Designing a minibinder against an endolysin

Target endolysin: MARIDIASAGGRNRVAFLDTIAVSEIGGTLLAKSDDGYNVLVGSTPARPLLFTSYAAHPNVLNRQISVPSTAAGRYQILARWWRIYQAQMKLPDFGPVSQDRYALRQLREHGALPLIDAGRFCEAVAKVSNVWASLPGAGYGQHENKMEHLLATYVLAGGEVTA

Starting binder, 79 residues: QSLPELRIDPGATAAQNVIRIAHALHAEDRALGGTGELAEASRRALRQLLADLARIHPEPEDVEFVESVIARIRQRYLR

In silico complex, binder last:
């Protein structure tokens, strides 16, 4: 579960959506084998977790052993390049769990997903941020129907409300 | 459908059945104020639904999803 409290996040739906992104990006098994995804490096698998040990800064570890080299780290698989920009803009004190949650919420806001999440318009919100998190189904609503159903189930079990 | 009335569909996949369970849980949880506390009959039905679901082998691509959802259901609603 996301570590930012519900009031600070701006509502229960937002926290449930963060949990849904984490399940989509990390997977439930790896979330359970890590610090709930917050210490996960890109390239991790359930069989071989790659975990960092300090939240003082983004780890900035480039993994070249995967098809696309990446510095993605943490619960929302945050790139070192984007982290540097947003940490400065938002004055985030570290790369701790709450700082990672705030970064993810900022991405949701900038892409117009927060009003949709608050209104319980889950599928539309996912489409708004599918270019931010590659594991999310793209804008082609019907092309990823089975994946979207899995995400919706995850979201409602995390306490998210759906209106349509 | 309410949890006591819900039945596993043996013609559906494990993923489809666990999604049906997740929606029934959400509807009851919402009706009871979102606390995760189910009525006793619903908790009993949920345990039976999960036992029946275990008889359906998930498709390989669905294994992690199905196992993850069952673990979350147990954590939130059972015990």
């Amino acid at each position: 579960m996301a570590r930012i409290d519900i009031a600070s996040a701006g509502g229960r739906n937002r926290v449930a959506f963060l949990d849904t992104i984490a399940v989509s990006e990390i997977g439930g098994t790896l979330l359970a084998k890590s610090d709930d995804g917050y210490n996960v490096l890109v390239g991790s698998t359930p069989a071989r977790p790659l975990l960092f040990t300090s939240y003082a800064a983004h780890p900035n570890v480039l993994n070249r052993q995967i098809s696309v080299p990446s510095t993605a780290a943490g619960r929302y698989q945050i790139l070192a390049r984007w982290w540097r920009i947003y940490q400065a803009q938002m004055k985030l004190p570290d790369f701790g769990p709450v700082s990672q949650d705030r970064y993810a919420l900022r991405q949701l806001r900038e892409h117009g997903a927060l009003p949709l999440i608050d209104a319980g318009r889950f599928c539309e919100a996912v489409a708004k941020v599918s270019n931010v998190w590659a594991s999310l189904p793209g804008a082609g609503y019907g092309q990823h129907e089975n994946k979207m159903e899995h995400l919706l189930a995850t979201y409602v079990l995390a306490g998210g409300e759906v209106t349509a | 459908q309410s949890l006591p009335e819900l039945r596993i569909d043996p013609g559906a996949t494990a993923a489809q059945n666990v999604i049906r369970i997740a929606h029934a849980l959400h509807a009851e949880d919402r009706a009871l104020g979102g606390t995760g506390e189910l009525a006793e009959a619903s908790r009993r039905a949920l345990r039976q639904l999960l036992a029946d679901l275990a008889r359906i082998h998930p498709e390989p691509e669905d294994v992690e999803f199905v196992e993850s959802v069952i673990a979350r259901i147990r954590q939130r609603y059972l015990r």

The site centered on a target helix bearing Glu149, His150, Val156 and Leu157, which the binder met with its first and third helices. All structures and binding outcomes here were computed, and none was measured. Each mutant was compared with the parent sequence, meaning the best design up to that point, and only improvements were carried forward.

1. I19N, E64Q and I73L, placed in the parent sequence, shifted predicted binding unfavorably. Binder Ile19 had rested against target Glu149 and Ile73 against Leu157, while Glu64 had hydrogen-bonded to the backbone of target Gly28. The mutant could not be placed reliably, and no single mutation could be blamed.

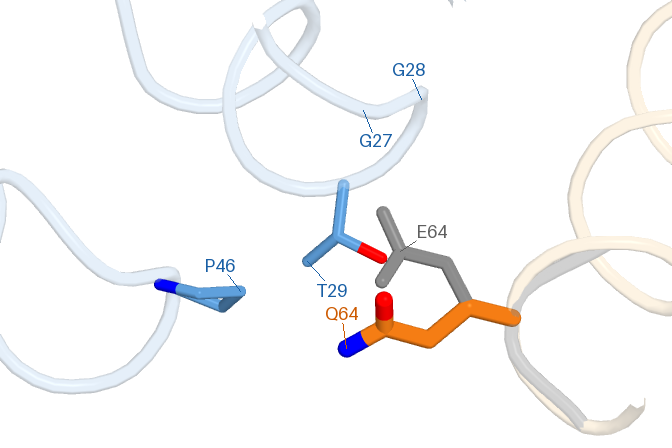
E64Q laid onto the earlier pose, with the old side chain gray, the new one orange, and target Gly27, Gly28, Thr29 and Pro46 blue. Only one of the repeated predictions is pictured each time, with dashes for its possible hydrogen bonds; a bond that most other predictions lack is treated as absent in the text.

2. With S68N in place, the target was predicted to be engaged better. Serine on the binder's third helix had only grazed target Gly28, whereas asparagine packed against it, probably through its longer reach. Binder Glu64 also moved its hydrogen bond from target Gly28 to Thr29. S68N was kept.

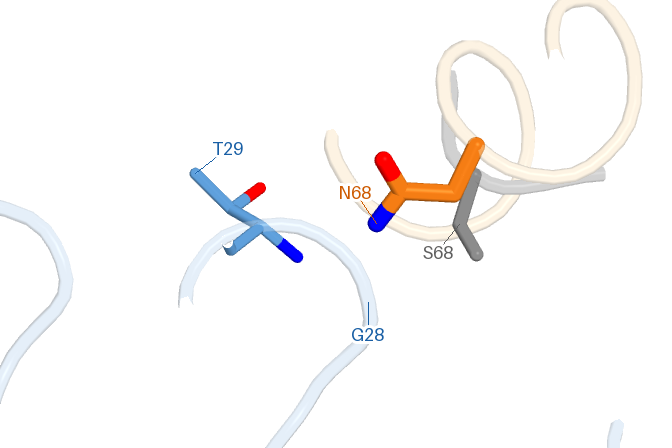
S68N beside target Gly28 and Thr29.

3. The mutation F65L brought a large decline in predicted binding. Binder Phe65 had lain against target His150, and with leucine no dependable pose emerged. The broad aromatic ring likely supplied packing that a smaller, branched side chain could not.

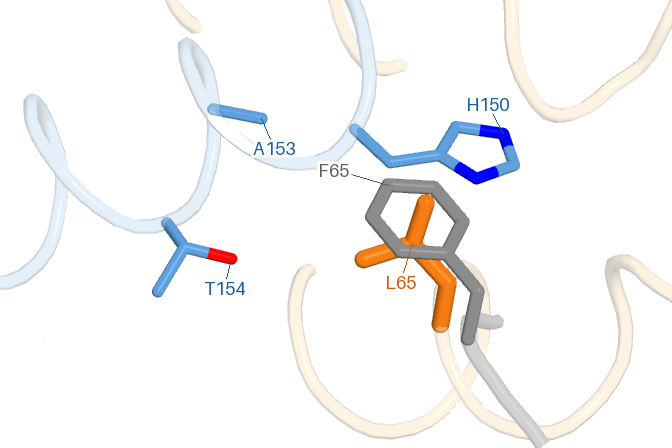
F65L with target His150, Ala153 and Thr154.

4. Q75R left predicted binding about where it was. Neither side chain held a lasting contact with the target. Binder Arg30 lost its salt bridge to target Glu161 at little apparent cost.

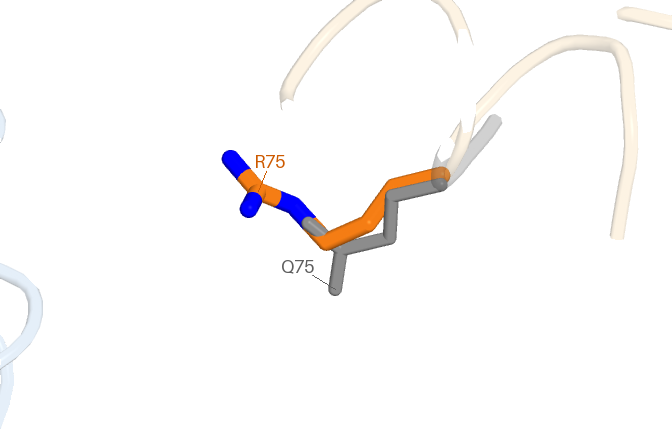
Q75R, with no target residue near enough to draw.

5. With H23M, R30H and D62Q, modelled engagement was far worse. Binder His23 had packed against target Leu152 and Val156, Arg30 had paired with target Glu161, and Asp62 had brushed target His150. The mutant's position was uncertain, and the three effects could not be separated.

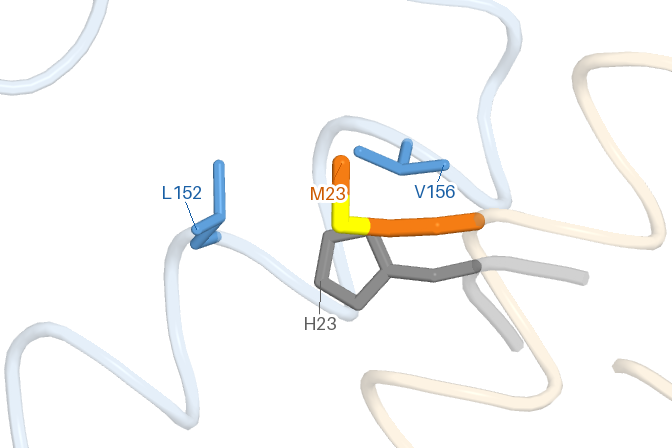
H23M near target Leu152 and Val156.

6. The mutation Q1M made essentially no difference to predicted binding. The binder's first residue formed no stable contact in either form, although Glu64 regained its hydrogen bond to the backbone of target Gly28.

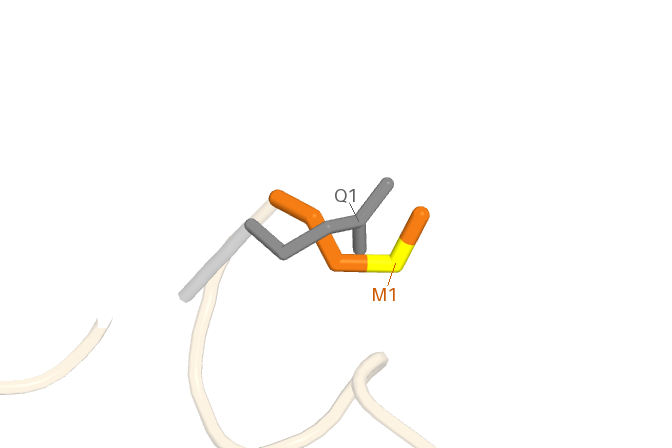
Q1M, with no target residue within drawing range.

7. G36H, R72M and Q75R together shifted predicted binding favorably. Binder Arg72 had scarcely reached target Val23, but methionine settled against Thr154, Leu157 and Ala158, a largely nonpolar patch suited to its flexible, uncharged chain. Binder Arg75 formed a salt bridge with target Asp36, while binder His36, in a loop, found no steady partner. All three were kept, with their individual shares unresolved.

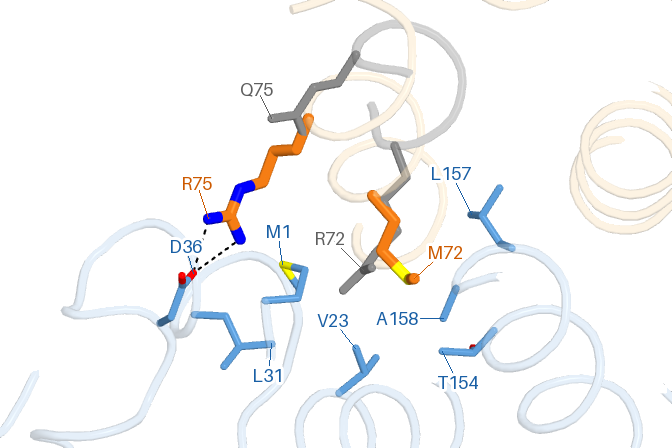
R72M and Q75R among target Val23, Asp36, Thr154, Leu157 and Ala158.

8. With H23R, H26L and Q48R, the target was predicted to be engaged far worse. Both binder histidines had packed against target Val156, and His26 had hydrogen-bonded to the backbone of Val156 and Gly160. Binder Gln48 had made no lasting contact. Leucine's side chain cannot form such bonds, one possible reason that no convincing pose was found.

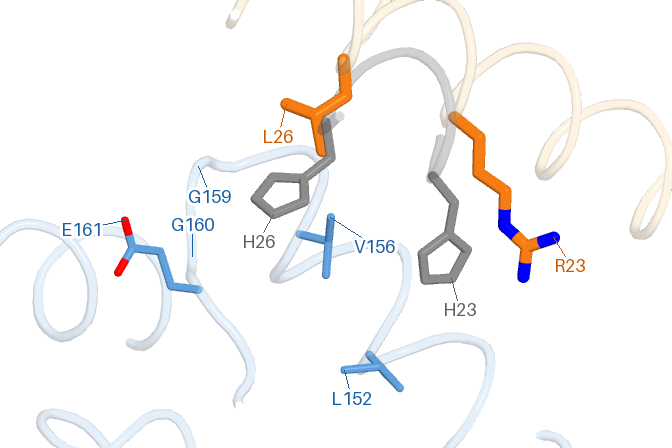
H26L and H23R with target Leu152, Val156 and Gly160.

9. The reversion R75Q produced little change in predicted binding. It removed the salt bridge to target Asp36, suggesting that this pair had not been the main source of the gain in mutant 7. The parent sequence retained Arg75.

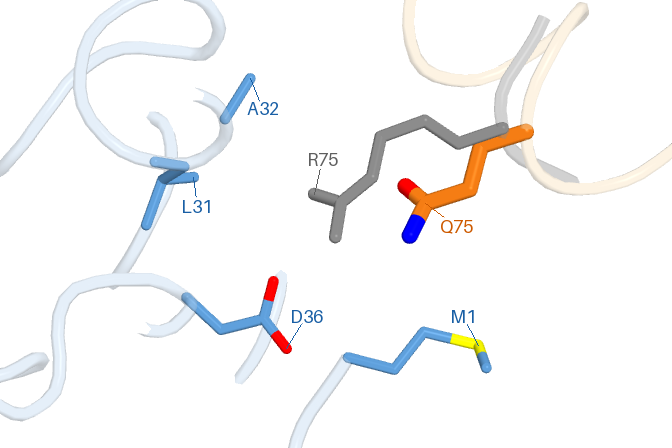
R75Q near target Met1, Leu31, Ala32 and Asp36.

10. F65S, I73W and Y77F shifted predicted binding sharply for the worse. Binder Phe65 had covered target His150 and Ala153, while Ile73 and Tyr77 had leaned on target Leu157. No reliable complex emerged. Losing the ring at position 65 was a plausible cause, as in mutant 3, though the other mutations may have contributed.

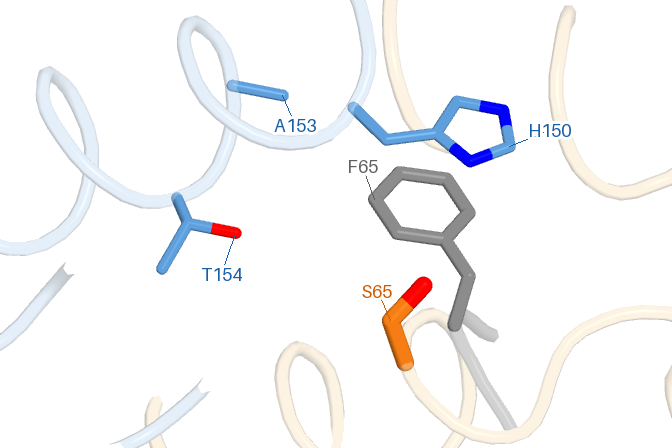
F65S laid onto the earlier pose, with target His150, Ala153 and Thr154.

11. With P4E, N68S and M72R, computed engagement was far worse. Binder Ser68 and Arg72 only skimmed the target, giving up asparagine's packing around target Gly28, its backbone hydrogen bond there, and methionine's nonpolar patch. Salt bridges to target Asp19 and Asp36 also vanished. Binder position 4 had no steady contact, so the two reversions were the likelier causes.

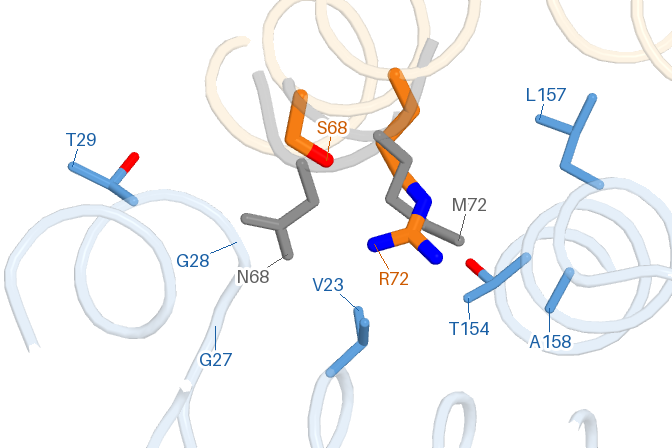
M72R and N68S with target Val23, Gly28, Thr154, Leu157 and Ala158.

12. The mutation D62N brought a large improvement in predicted binding. Aspartate had hardly touched target His150, whereas asparagine hydrogen-bonded to it. The amide is similar in size but neutral and able to donate a hydrogen bond, which may have suited the histidine better. Packing along the binder's first helix also shifted, with Ala15 reaching target Glu149, and Val18 and Ile19 reaching target Ala153. D62N was kept.

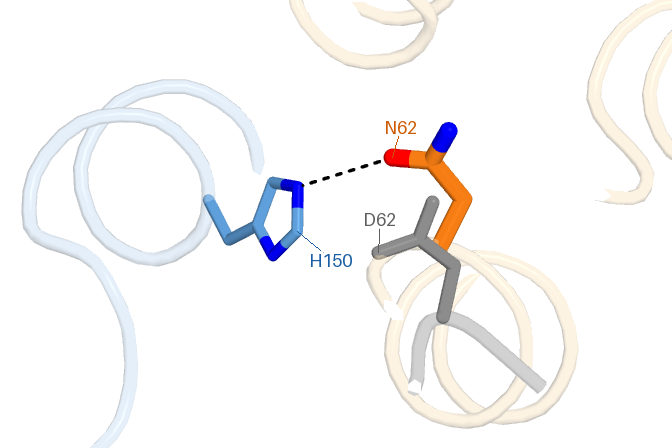
D62N beside target His150.

13. L25E left predicted binding roughly unchanged. Both side chains made only glancing contact with target Leu157, so the position was probably peripheral enough to tolerate a charge. Elsewhere, binder Met72 gained packing while Asn68 lost some.

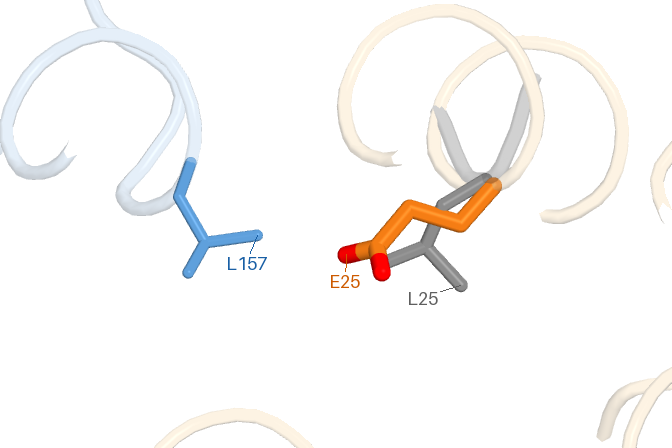
L25E beside target Leu157.

14. With E64M, the target was predicted to be engaged about as well as by the parent sequence. Glutamate's hydrogen bond to target His144 gave way to a faint contact, suggesting that the bond contributed little.

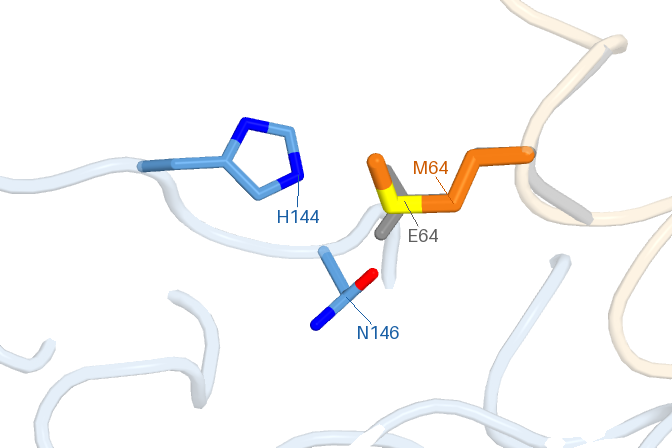
E64M near target His144 and Asn146.

15. The mutation I19Y gave no appreciable change in predicted binding. Tyrosine kept the packing against target Ala153 and Val156 and added Leu152. Contacts lost by binder Glu64 and Asn68 may have offset that addition.

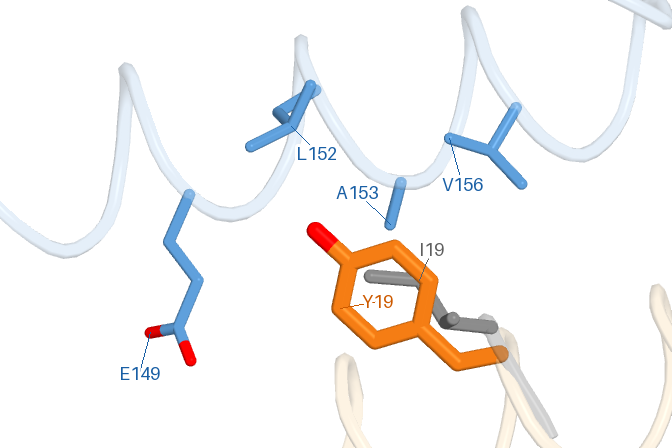
I19Y with target Glu149, Leu152, Ala153 and Val156.

16. R76F left modelled binding about where it was. Phenylalanine still lay against target Met1 but could not keep the salt bridge to Asp19. Binder Arg76 had also sat near the target's own Arg75, so lost attraction and relieved repulsion may have balanced.

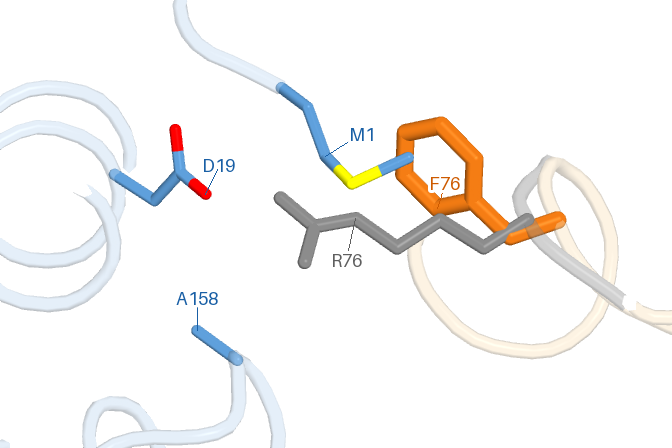
R76F near target Met1, Asp19 and Ala158.

17. With H36I, E64T and F65L, predicted engagement was far worse. The binder adopted a different pose: its position 64 moved from target His144 to Glu149, position 65 traded target His150 for Leu152, and position 36 lost a marginal contact with target Met1. This again fitted a need for Phe65, without isolating it.

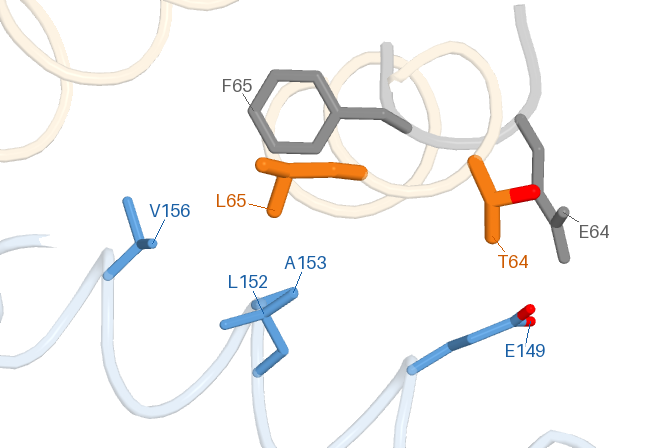
F65L and E64T, with the old binder laid onto the new pose, near target Glu149, Leu152, Ala153 and Val156.

18. V69I, R75Q and R76K shifted predicted binding very unfavorably. Binder Ile69 added target Thr154 to the existing Leu157 contact, but the salt bridges to target Asp36 and Asp19 disappeared. Each arginine had earlier been replaced alone without evident harm, so their joint loss or the extra bulk at position 69 may have been responsible. The contacts did not settle which.

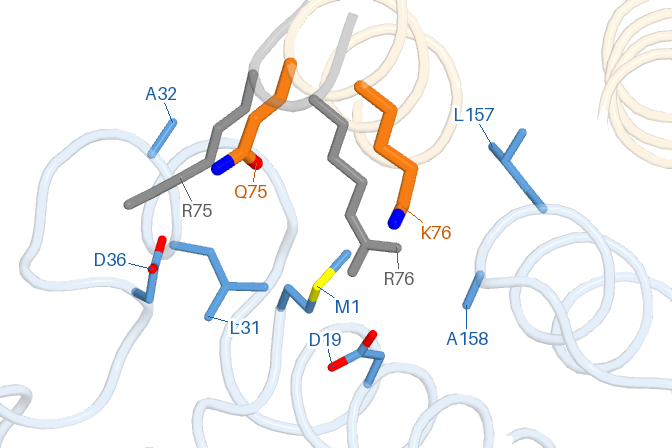
R76K and R75Q with target Met1, Asp19, Asp36 and Ala158.

The best design was mutant 12, which carried G36H, D62N, S68N, R72M and Q75R and was predicted to bind far better than the starting binder.

Final sequence: QSLPELRIDPGATAAQNVIRIAHALHAEDRALGGTHELAEASRRALRQLLADLARIHPEPENVEFVENVIAMIRRRYLR

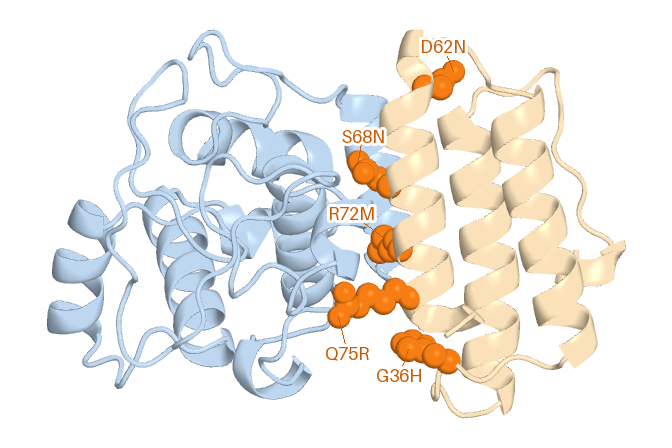
The final complex, with the target pale blue, the binder pale orange, and side chains that differ from the start as orange spheres.

The predictions favored a nonpolar core against the target helix spanning His150 to Ala158. On the binder's third helix, this meant aromatic Phe65 over target His150 and Ala153, with Val69, Met72 and Ile73 around target Leu157. On its first helix, Ala15, Val18, Ile19 and Ala22 added packing, and His26 bonded to the target backbone. Beside the core, neutral amides were preferred: binder Asn62 facing target His150 and Asn68 facing target Gly28 each improved predicted binding as a single mutation.

Binder positions 19, 25, 64, 75 and 76 each tolerated a substitution without gaining from it. The predictions argued most directly against shrinking Phe65. On the weaker evidence of combined mutations, they also disfavored restoring Ser68 and Arg72 together, replacing His23 and its first-helix neighbors, and enlarging Val69 while removing the binder's arginines at 75 and 76.